A glutamate on a loop of the ferredoxin CarAc drew a small crowd at the start of this design run. Arginines from a 120-residue nanobody formed salt bridges with it, and a tyrosine added a hydrogen bond. These structures were computed rather than measured, as was every binding change below, which reflects how a structure prediction model rated each variant's interface.

The target, CarAc: MQNEYVKICKMEDIKEGIGQRFDIDDENEAAVFKIGDEYYAVDNVCPHNHNAKIYKGDLQDKHVTCPVHGYRFSLLTGEQPDKPGCRLRIFEIKIDGGFLYIKKPGRKIFDFHF

The starting nanobody: EVQVVESGGGLVQPGGSLRLSCAASGFTNGISSYLIGWYRQAPGNQHERVAIINPNGNTEYPDSVKGRFTISRDNAKNTGYLQMNSLKSEDTAVYYCAARTGTYPDITYWGQGTQVTVSS

The predicted pose of the binder on its target:
């Protein structure tokens, strides 16, 4: 059950350069971007101030700029380009049958009570 | 046991070039699904990212090395490369290779580092 994929949308639902927000589970939400032939799923919650607005961020050079305070994060690594600091989580995306899936952030198997 | 091992470091004059290699071993399906990253650390400083290449061949460089450094990969040989041109004294550091899963929880396998010294 941990690390299962969630179906989020059709590939065609994601427009070039326009971020969209999706829930992954009760505690996680993703911002999804299409750049060329590539899809990226990142945490929609900015690690600096916990705003859930990354999907509204501007894209440049495969970086997203958080619209609240202007912090930039790589869509490839989640790292800030100019300084060490908080990283944006990058979620695993899978394409199957024309649909996008995101792998849920894992929970330890010991969360089941034995 | 998975590991990455750097090689190719050394002493070079300003304006010179070096090519670093990152040899990966022990990865069950090779490194093709991993990001390869090069990082560097000078004494008293934090690690600085200097190059990333993802499985699809997309690359990233900080402004400090853009245009001078080129990362590449040869998945058939499980090897990454960093071509460093127009080296400056500021590039003096220990250079580390990393193989990263890239997606959360983003597991990273670090090499031991190779010294690069740029000195007149």
């Amino acid at each position: 059950m941990q690390n299962e994929y969630v179906k989020i949308c059709k590939m065609e639902d994601i427009k070039e350069g326009i971020g969209q927000r999706f829930d992954i589970d009760d505690e996680n939400e993703a911002a999804v971007f299409k750049i060329g032939d590539e899809y990226y799923a990142v945490d929609n919650v900015c690690p600096h101030n916990h705003n859930a607005k990354i999907y509204k961020g501007d894209l440049q050079d495969k970086h997203v700029t958080c619209p609240v305070h202007g912090y930039r994060f790589s869509l490839l690594t989640g790292e800030q380009p100019d300084k060490p600091g908080c990283r944006l989580r990058i979620f695993e995306i899978k394409i199957d049958g024309g649909f996008l899936y995101i792998k849920k952030p894992g929970r330890k198997i010991f969360d089941f009570h034995f | 046991e998975v590991q990455v091992v750097e090689s190719g470091g050394g002493l070079v004059q300003p304006g010179g070039s070096l090519r670093l290699s990152c040899a990966a071993s022990g990865f069950t399906n090779g490194i093709s699904s991993y990001l390869i990253g090069w990082y560097r650390q000078a004494p008293g400083n934090q690690h600085e990212r200097v190059a990333i290449i993802n499985p699809n061949g997309n690359t990233e460089y900080p402004d400090s090395v853009k245009g001078r450094f080129t990362i590449s990969r040869d998945n058939a040989k499980n090897t990454g490369y960093l071509q460093m041109n127009s080296l400056k004294s500021e590039d003096t550091a220990v250079y580390y290779c990393a193989a990263r899963t890239g997606t959360y929880p983003d597991i990273t396998y670090w090499g031991q580092g190779t010294q690069v010294t740029v000195s007149s």

That glutamate was the target's Glu79, met by the binder's Arg49, Arg100 and Tyr39. The binder's CDR2 loop lay against target residues including Leu76 and Thr77, while CDR3 reached the stretch from Arg87 to Glu92. A script made each variant from the best design so far, called the working design.

## Variant 1: N58D

The predicted call on N58D was much weaker binding than the starting design. In CDR2, the binder's Asn58 had hydrogen-bonded to the target's Lys62. Aspartate might seem a natural partner for lysine, but the model could not place this variant with confidence. The target's Glu38 was also nearby and may have made a negative charge unwelcome.

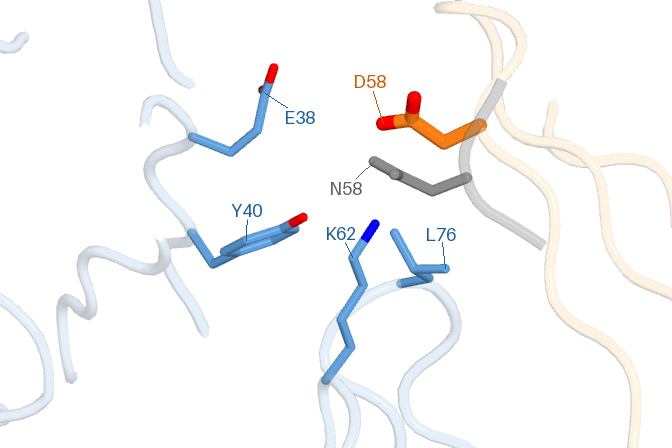
N58D, with the old side chain in gray, the new one in orange, and the target's Glu38, Tyr40, Lys62 and Leu76 in blue. Here and below, any dashes link polar atoms that lie close in one sampled model; the text follows the consensus of the predictions, so the two can differ.

## Variant 2: D106Q

Following D106Q, the complex showed impaired binding in the prediction. The binder's Asp106, in CDR3, had formed a salt bridge with the target's Arg87, whereas neutral glutamine only rested against it. The pose shifted, trading several contacts elsewhere. Losing the charge pair was the likeliest cost, and Asp106 stayed.

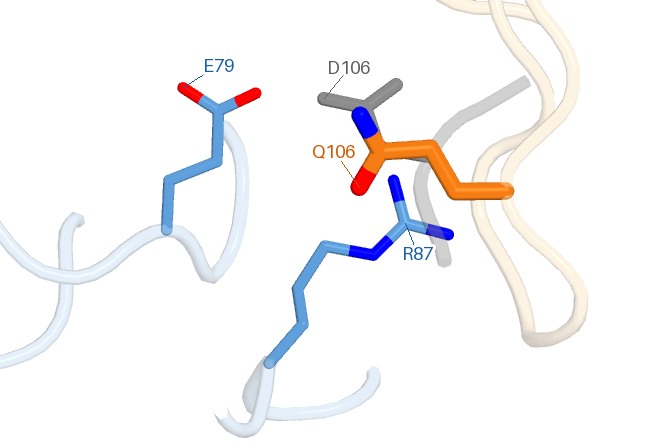
D106Q beside the target's Glu79 and Arg87, with the old binder laid onto the new pose.

## Variant 3: L35R

With L35R, predicted binding went down sharply. The binder's Leu35, in CDR1, had only grazed the target's Leu76 and Thr77, yet replacing it left no reliable pose. A long, charged side chain may have been hard to accommodate where a compact, nonpolar one had sat. The edit was dropped.

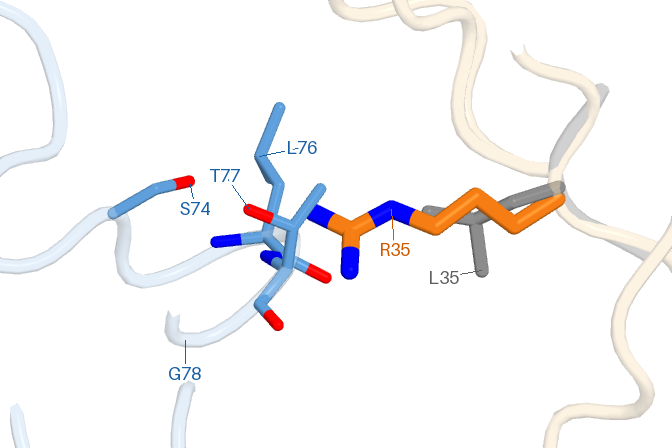
L35R laid onto the earlier pose, near the target's Ser74, Leu76, Thr77 and Gly78.

## Variant 4: N58R

In the N58R variant, the binder's modelled hold on the target was far weaker. Arginine replaced the hydrogen-bonding partner of the target's Lys62 with a like charge, and no dependable complex emerged. Both charges had now fared badly at this CDR2 position, suggesting that its surroundings, which included the target's Tyr40 and Leu76, suited an uncharged side chain.

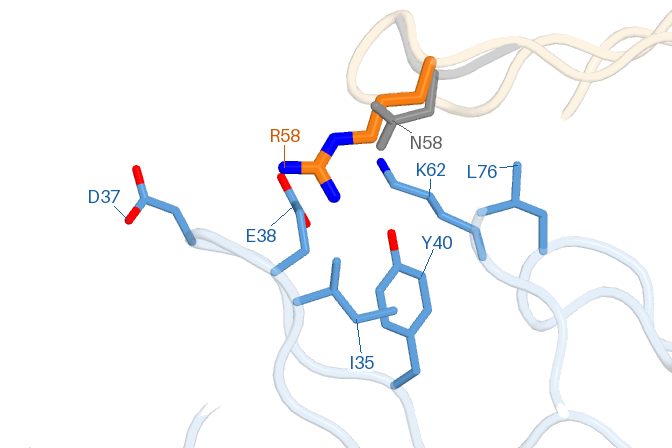
N58R laid onto the earlier pose, among target residues including Glu38, Tyr40, Lys62 and Leu76.

## Variant 5: E60Y

Relative to the working design, still the starting sequence, E60Y was predicted to bind far worse. The binder's Glu60, in CDR2, had hydrogen-bonded to the target's Ser74 and lain against His63 and Leu76. With tyrosine, the binder's placement became uncertain. Its bulky ring may not have fitted the space used by the flexible glutamate.

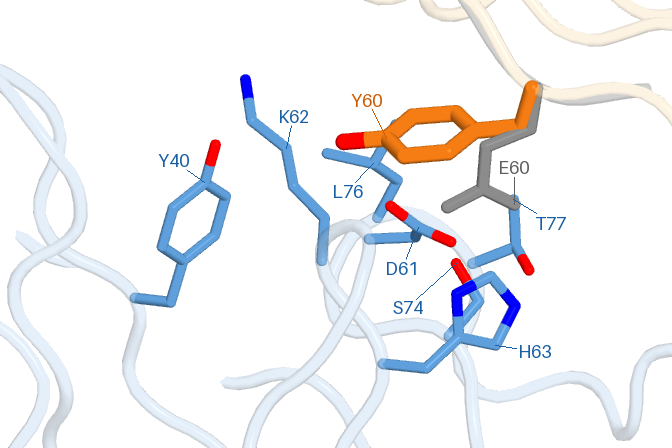
E60Y laid onto the earlier pose, with target residues including His63, Ser74 and Leu76.

## Variant 6: L35W

The computed binding outlook for L35W was negative. Tryptophan could in principle have built on the light contact between the binder's Leu35 and the target's Leu76 and Thr77, but the model settled on no convincing arrangement. The loss was smaller than with arginine, though both results hinted at limited room here. Leucine remained.

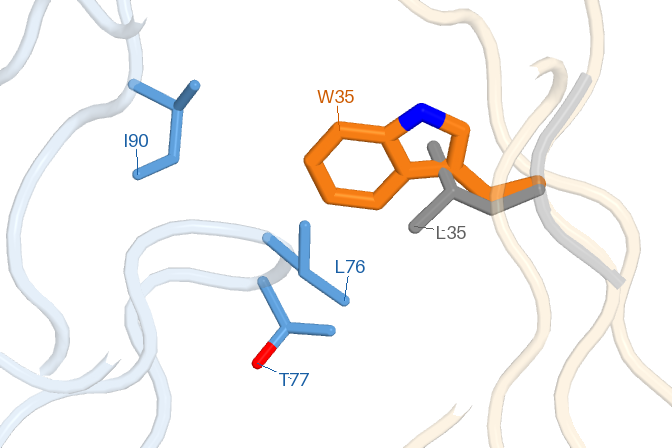
L35W laid onto the earlier pose, near the target's Leu76, Thr77 and Ile90.

## Variant 7: I52Q

For I52Q, the prediction was greatly weakened binding. The binder's Ile52, in CDR2, had pressed against the target's Thr77, and the glutamate-bearing loop offered a methyl group there for nonpolar packing. Polar glutamine probably served that role poorly, although there was no trustworthy pose to inspect. The working design was unchanged.

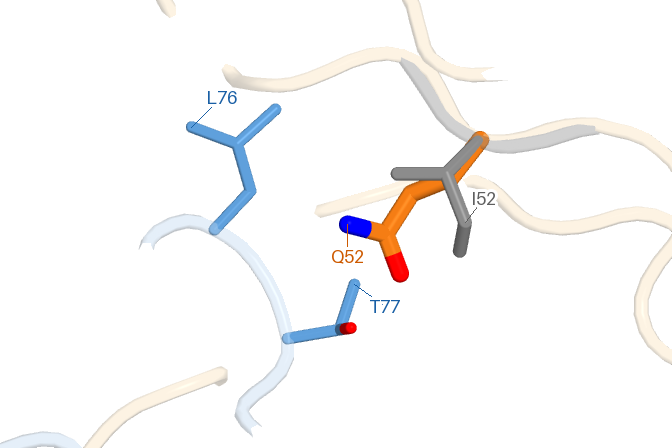
I52Q laid onto the earlier pose, beside the target's Leu76 and Thr77.

## Variant 8: S33T

Following S33T, the complex showed essentially unchanged predicted binding. Neither serine nor threonine at this CDR1 position kept consistent contact with the target. Elsewhere, the binder's Tyr104 gained a hydrogen bond to the backbone of the target's Ile109, and the binder's Pro105 leaned on the same residue. These additions brought no clear benefit, and the edit was not kept.

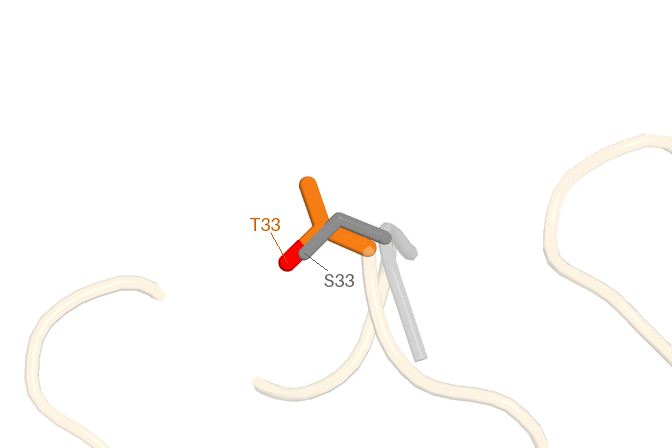
S33T, with no target residue close enough to be drawn.

## Variant 9: G102A

With G102A, predicted binding went up by a large margin. In CDR3, the binder's Gly102 had only brushed the target's Ile90. Alanine nestled against that residue and formed a backbone-to-backbone hydrogen bond with it. Glycine has the same backbone groups, so the added methyl may have helped by restricting the loop's flexibility as well as by adding nonpolar surface.

The pose shifted too. The binder's Ser33 gained a hydrogen bond to the target's Glu92, its Asn54 bonded to the backbone of Leu76, and its Leu35 settled against Thr77. Meanwhile, the binder's Tyr39 let go of the target's Glu79, and its Glu60 lost Ser74 and Leu76. The same gains had accompanied D106Q, so they were unlikely to be the whole explanation. G102A became the working design.

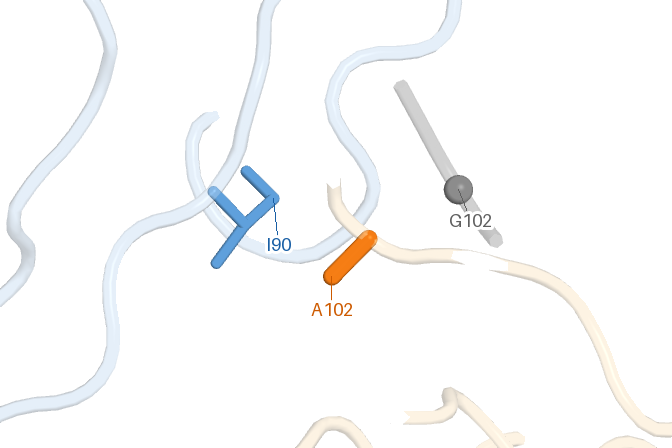
G102A beside the target's Ile90, with the old binder laid onto the new pose.

## Variant 10: I31F

In the I31F variant, the binder's predicted hold was about the same. Ile31, in CDR1, had no lasting contact with the target, and phenylalanine found none either. The larger hydrophobic side chain apparently had nothing to work against, and it was not carried forward.

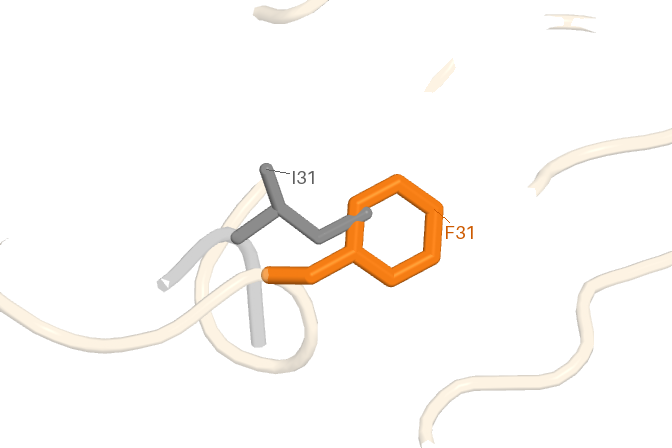
I31F, with no target residue near enough to be shown.

## Variant 11: S33G

Relative to the working design, S33G was expected to bind better. The binder's Ser33 had been hydrogen-bonding to the target's Glu92, which glycine scarcely reached, so the contacts did not explain the gain. Glycine may have given CDR1 more room or freedom to settle. The edit joined G102A in the working design.

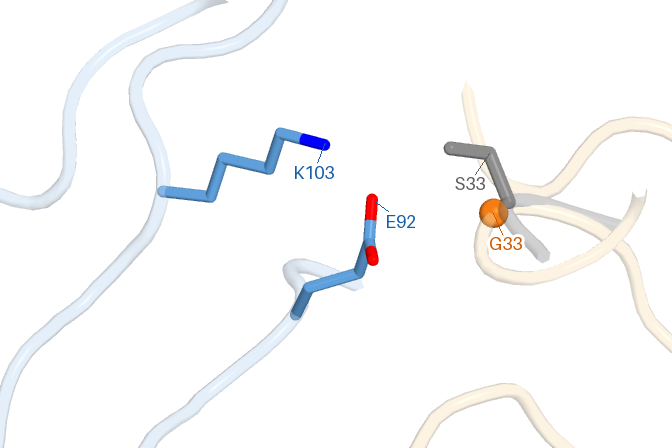
S33G near the target's Glu92 and Lys103.

## Variant 12: R100W+T108V

The modelled outlook for R100W+T108V was strongly negative. The binder's Arg100, in CDR3, had formed a salt bridge with the target's Glu79 and a hydrogen bond to the backbone of Thr77, while lying against the like-charged Arg87. Tryptophan removed that repulsion and kept the packing, but gave up both polar bonds.

Further along CDR3, Thr108 had had no regular partner, and valine only skimmed the target's Arg87. The pose shifted, with gains and losses elsewhere, including loss of the bond from the binder's Asn56 to the target's Phe91 backbone. This variant alone could not divide the blame, and neither edit was kept.

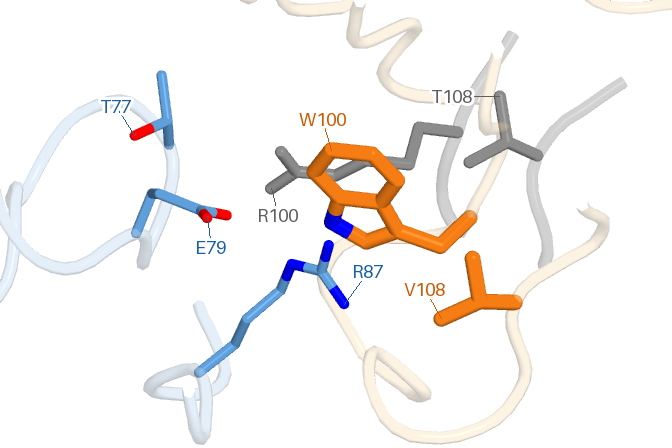
R100W+T108V with the target's Thr77, Glu79 and Arg87.

## Variant 13: R100W

For R100W alone, the call was much weaker predicted binding. Tryptophan again lay against the target's Arg87 without the bonds to Glu79 and Thr77, and the binder adopted a different pose. This edit was therefore enough to cause a large loss without T108V. Arginine's polar bonds seemed to be worth more than relief from a neighboring positive charge, and it stayed.

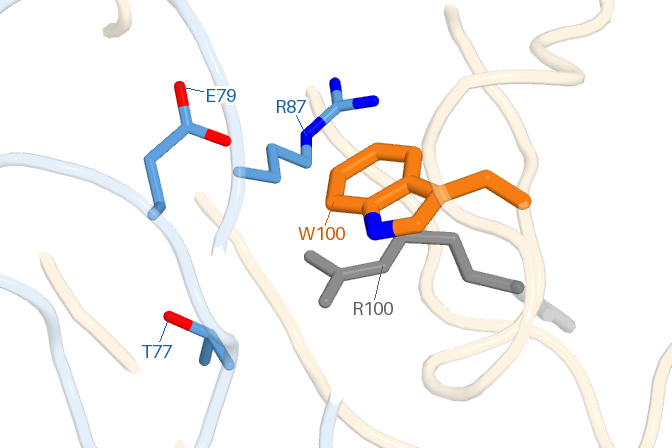
R100W with the target's Thr77, Glu79 and Arg87.

## Variant 14: N58L+T103W

Following N58L+T103W, the complex showed improved binding in the model. In the working design, the binder's Asn58 rested on the target's Tyr40 and Leu76. Leucine kept those partners and reached Glu38, offering an uncharged, hydrophobic side chain to a partly nonpolar patch.

In CDR3, Thr103 had leaned on the target's Arg89. Tryptophan spread across the target's Asp43, Arg89, Ile90, Phe91 and Pro105, and its broad ring was a plausible match for hydrophobic residues and the flat face of an arginine. Elsewhere, the binder's Ser32 gained a hydrogen bond to the target's Glu92, its Leu35 met Ile90 and its Glu60 returned to Leu76, while its Ala102 lost packing against Ile90. Neither edit was tested alone, so neither could claim the credit. Both entered the working design.

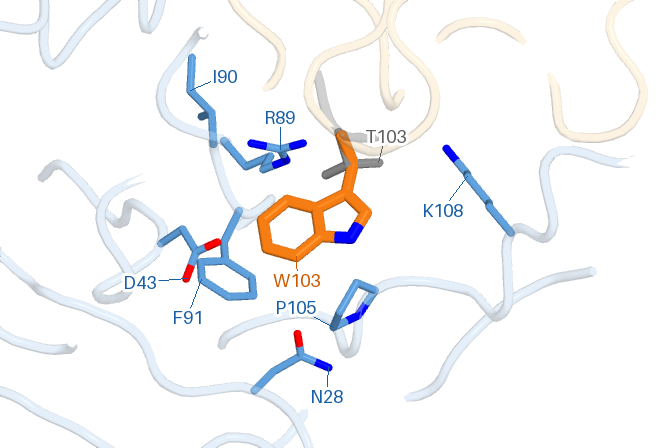
T103W among target residues including Asp43, Arg89, Ile90, Phe91 and Pro105.

## Variant 15: N29F

With N29F, predicted binding more or less stayed put. The binder's Asn29, in CDR1, had made glancing contact with the target's Gln2. Phenylalanine lay against Met1 and Gln2, and its backbone hydrogen-bonded to Gln2. Chain ends are often mobile, which may be why these contacts counted for little. The edit was left out.

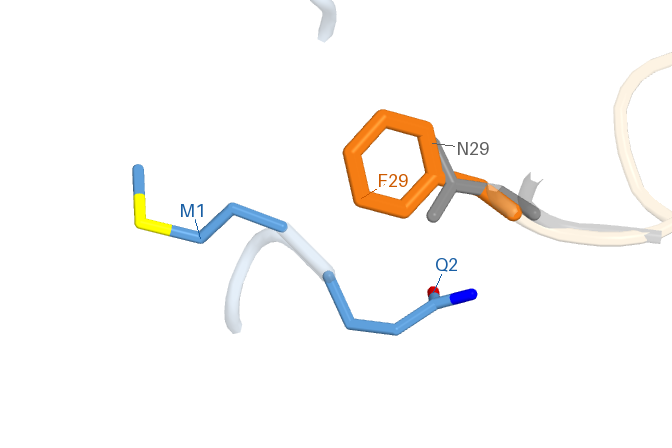
N29F beside the target's Met1 and Gln2.

## Variant 16: P55D

Relative to the working design, P55D was predicted to bind far worse. The binder's Pro55, in CDR2, had lightly touched the target's Ile90 and Glu92, and aspartate put a negative charge close to that glutamate. The pose shifted. CDR3 picked up some contacts, but the binder lost those from its Ser32 to Glu92, its Leu35 to Ile90 and its Glu60 to Leu76. Charge repulsion was a likely cause, perhaps compounded by losing proline's rigidity. Pro55 stayed.

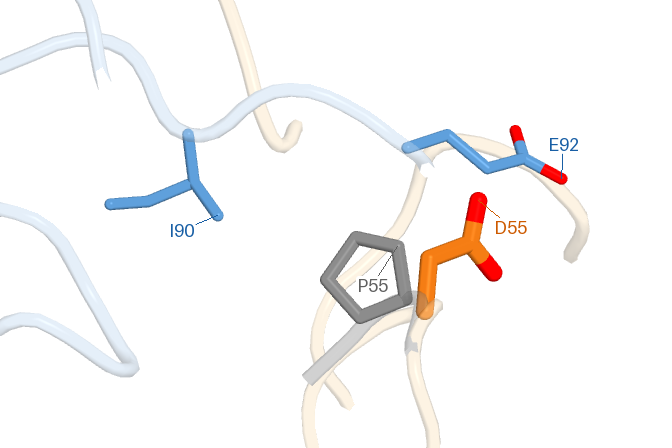
P55D near the target's Ile90 and Glu92.

## The final design

The best design overall carried S33G+N58L+G102A+T103W. It had a confidently modelled interface and was predicted to bind far better than the start.

Its sequence: EVQVVESGGGLVQPGGSLRLSCAASGFTNGISGYLIGWYRQAPGNQHERVAIINPNGLTEYPDSVKGRFTISRDNAKNTGYLQMNSLKSEDTAVYYCAARTAWYPDITYWGQGTQVTVSS

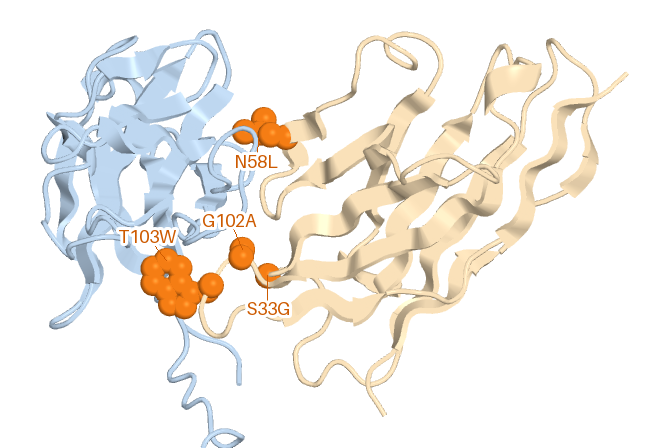
The whole final complex, with the target in pale blue, the binder in pale orange and the side chains that differ from the start as orange spheres.

## What CarAc wants from a binder

The predictions favored a CDR3 that combined charge pairing with a close fit along the target's Ile90. That meant arginine at binder position 100 for the target's Glu79 and Thr77, and alanine at 102 for the backbone bond to Ile90. In the starting pose, they also preferred aspartate to glutamine at 106, opposite the target's Arg87.

Around the target's Leu76 and Thr77, they favored medium-sized hydrophobic side chains, the binder's Leu35 and Ile52. Leucine at 58 and tryptophan at 103 were favored as a pair, and glycine was preferred at 33. The binder's Arg49, Asn54 and Asn56 supplied further polar bonds, though no edit tested them.

The changes to avoid, by these predictions, were a charge at binder position 58, an acid at 55 beside the target's Glu92, a polar replacement at 52, extra bulk at 35, and aromatic rings in place of Glu60 or Arg100. Adding phenylalanine at the fringe, at 29 or 31, made little predicted difference.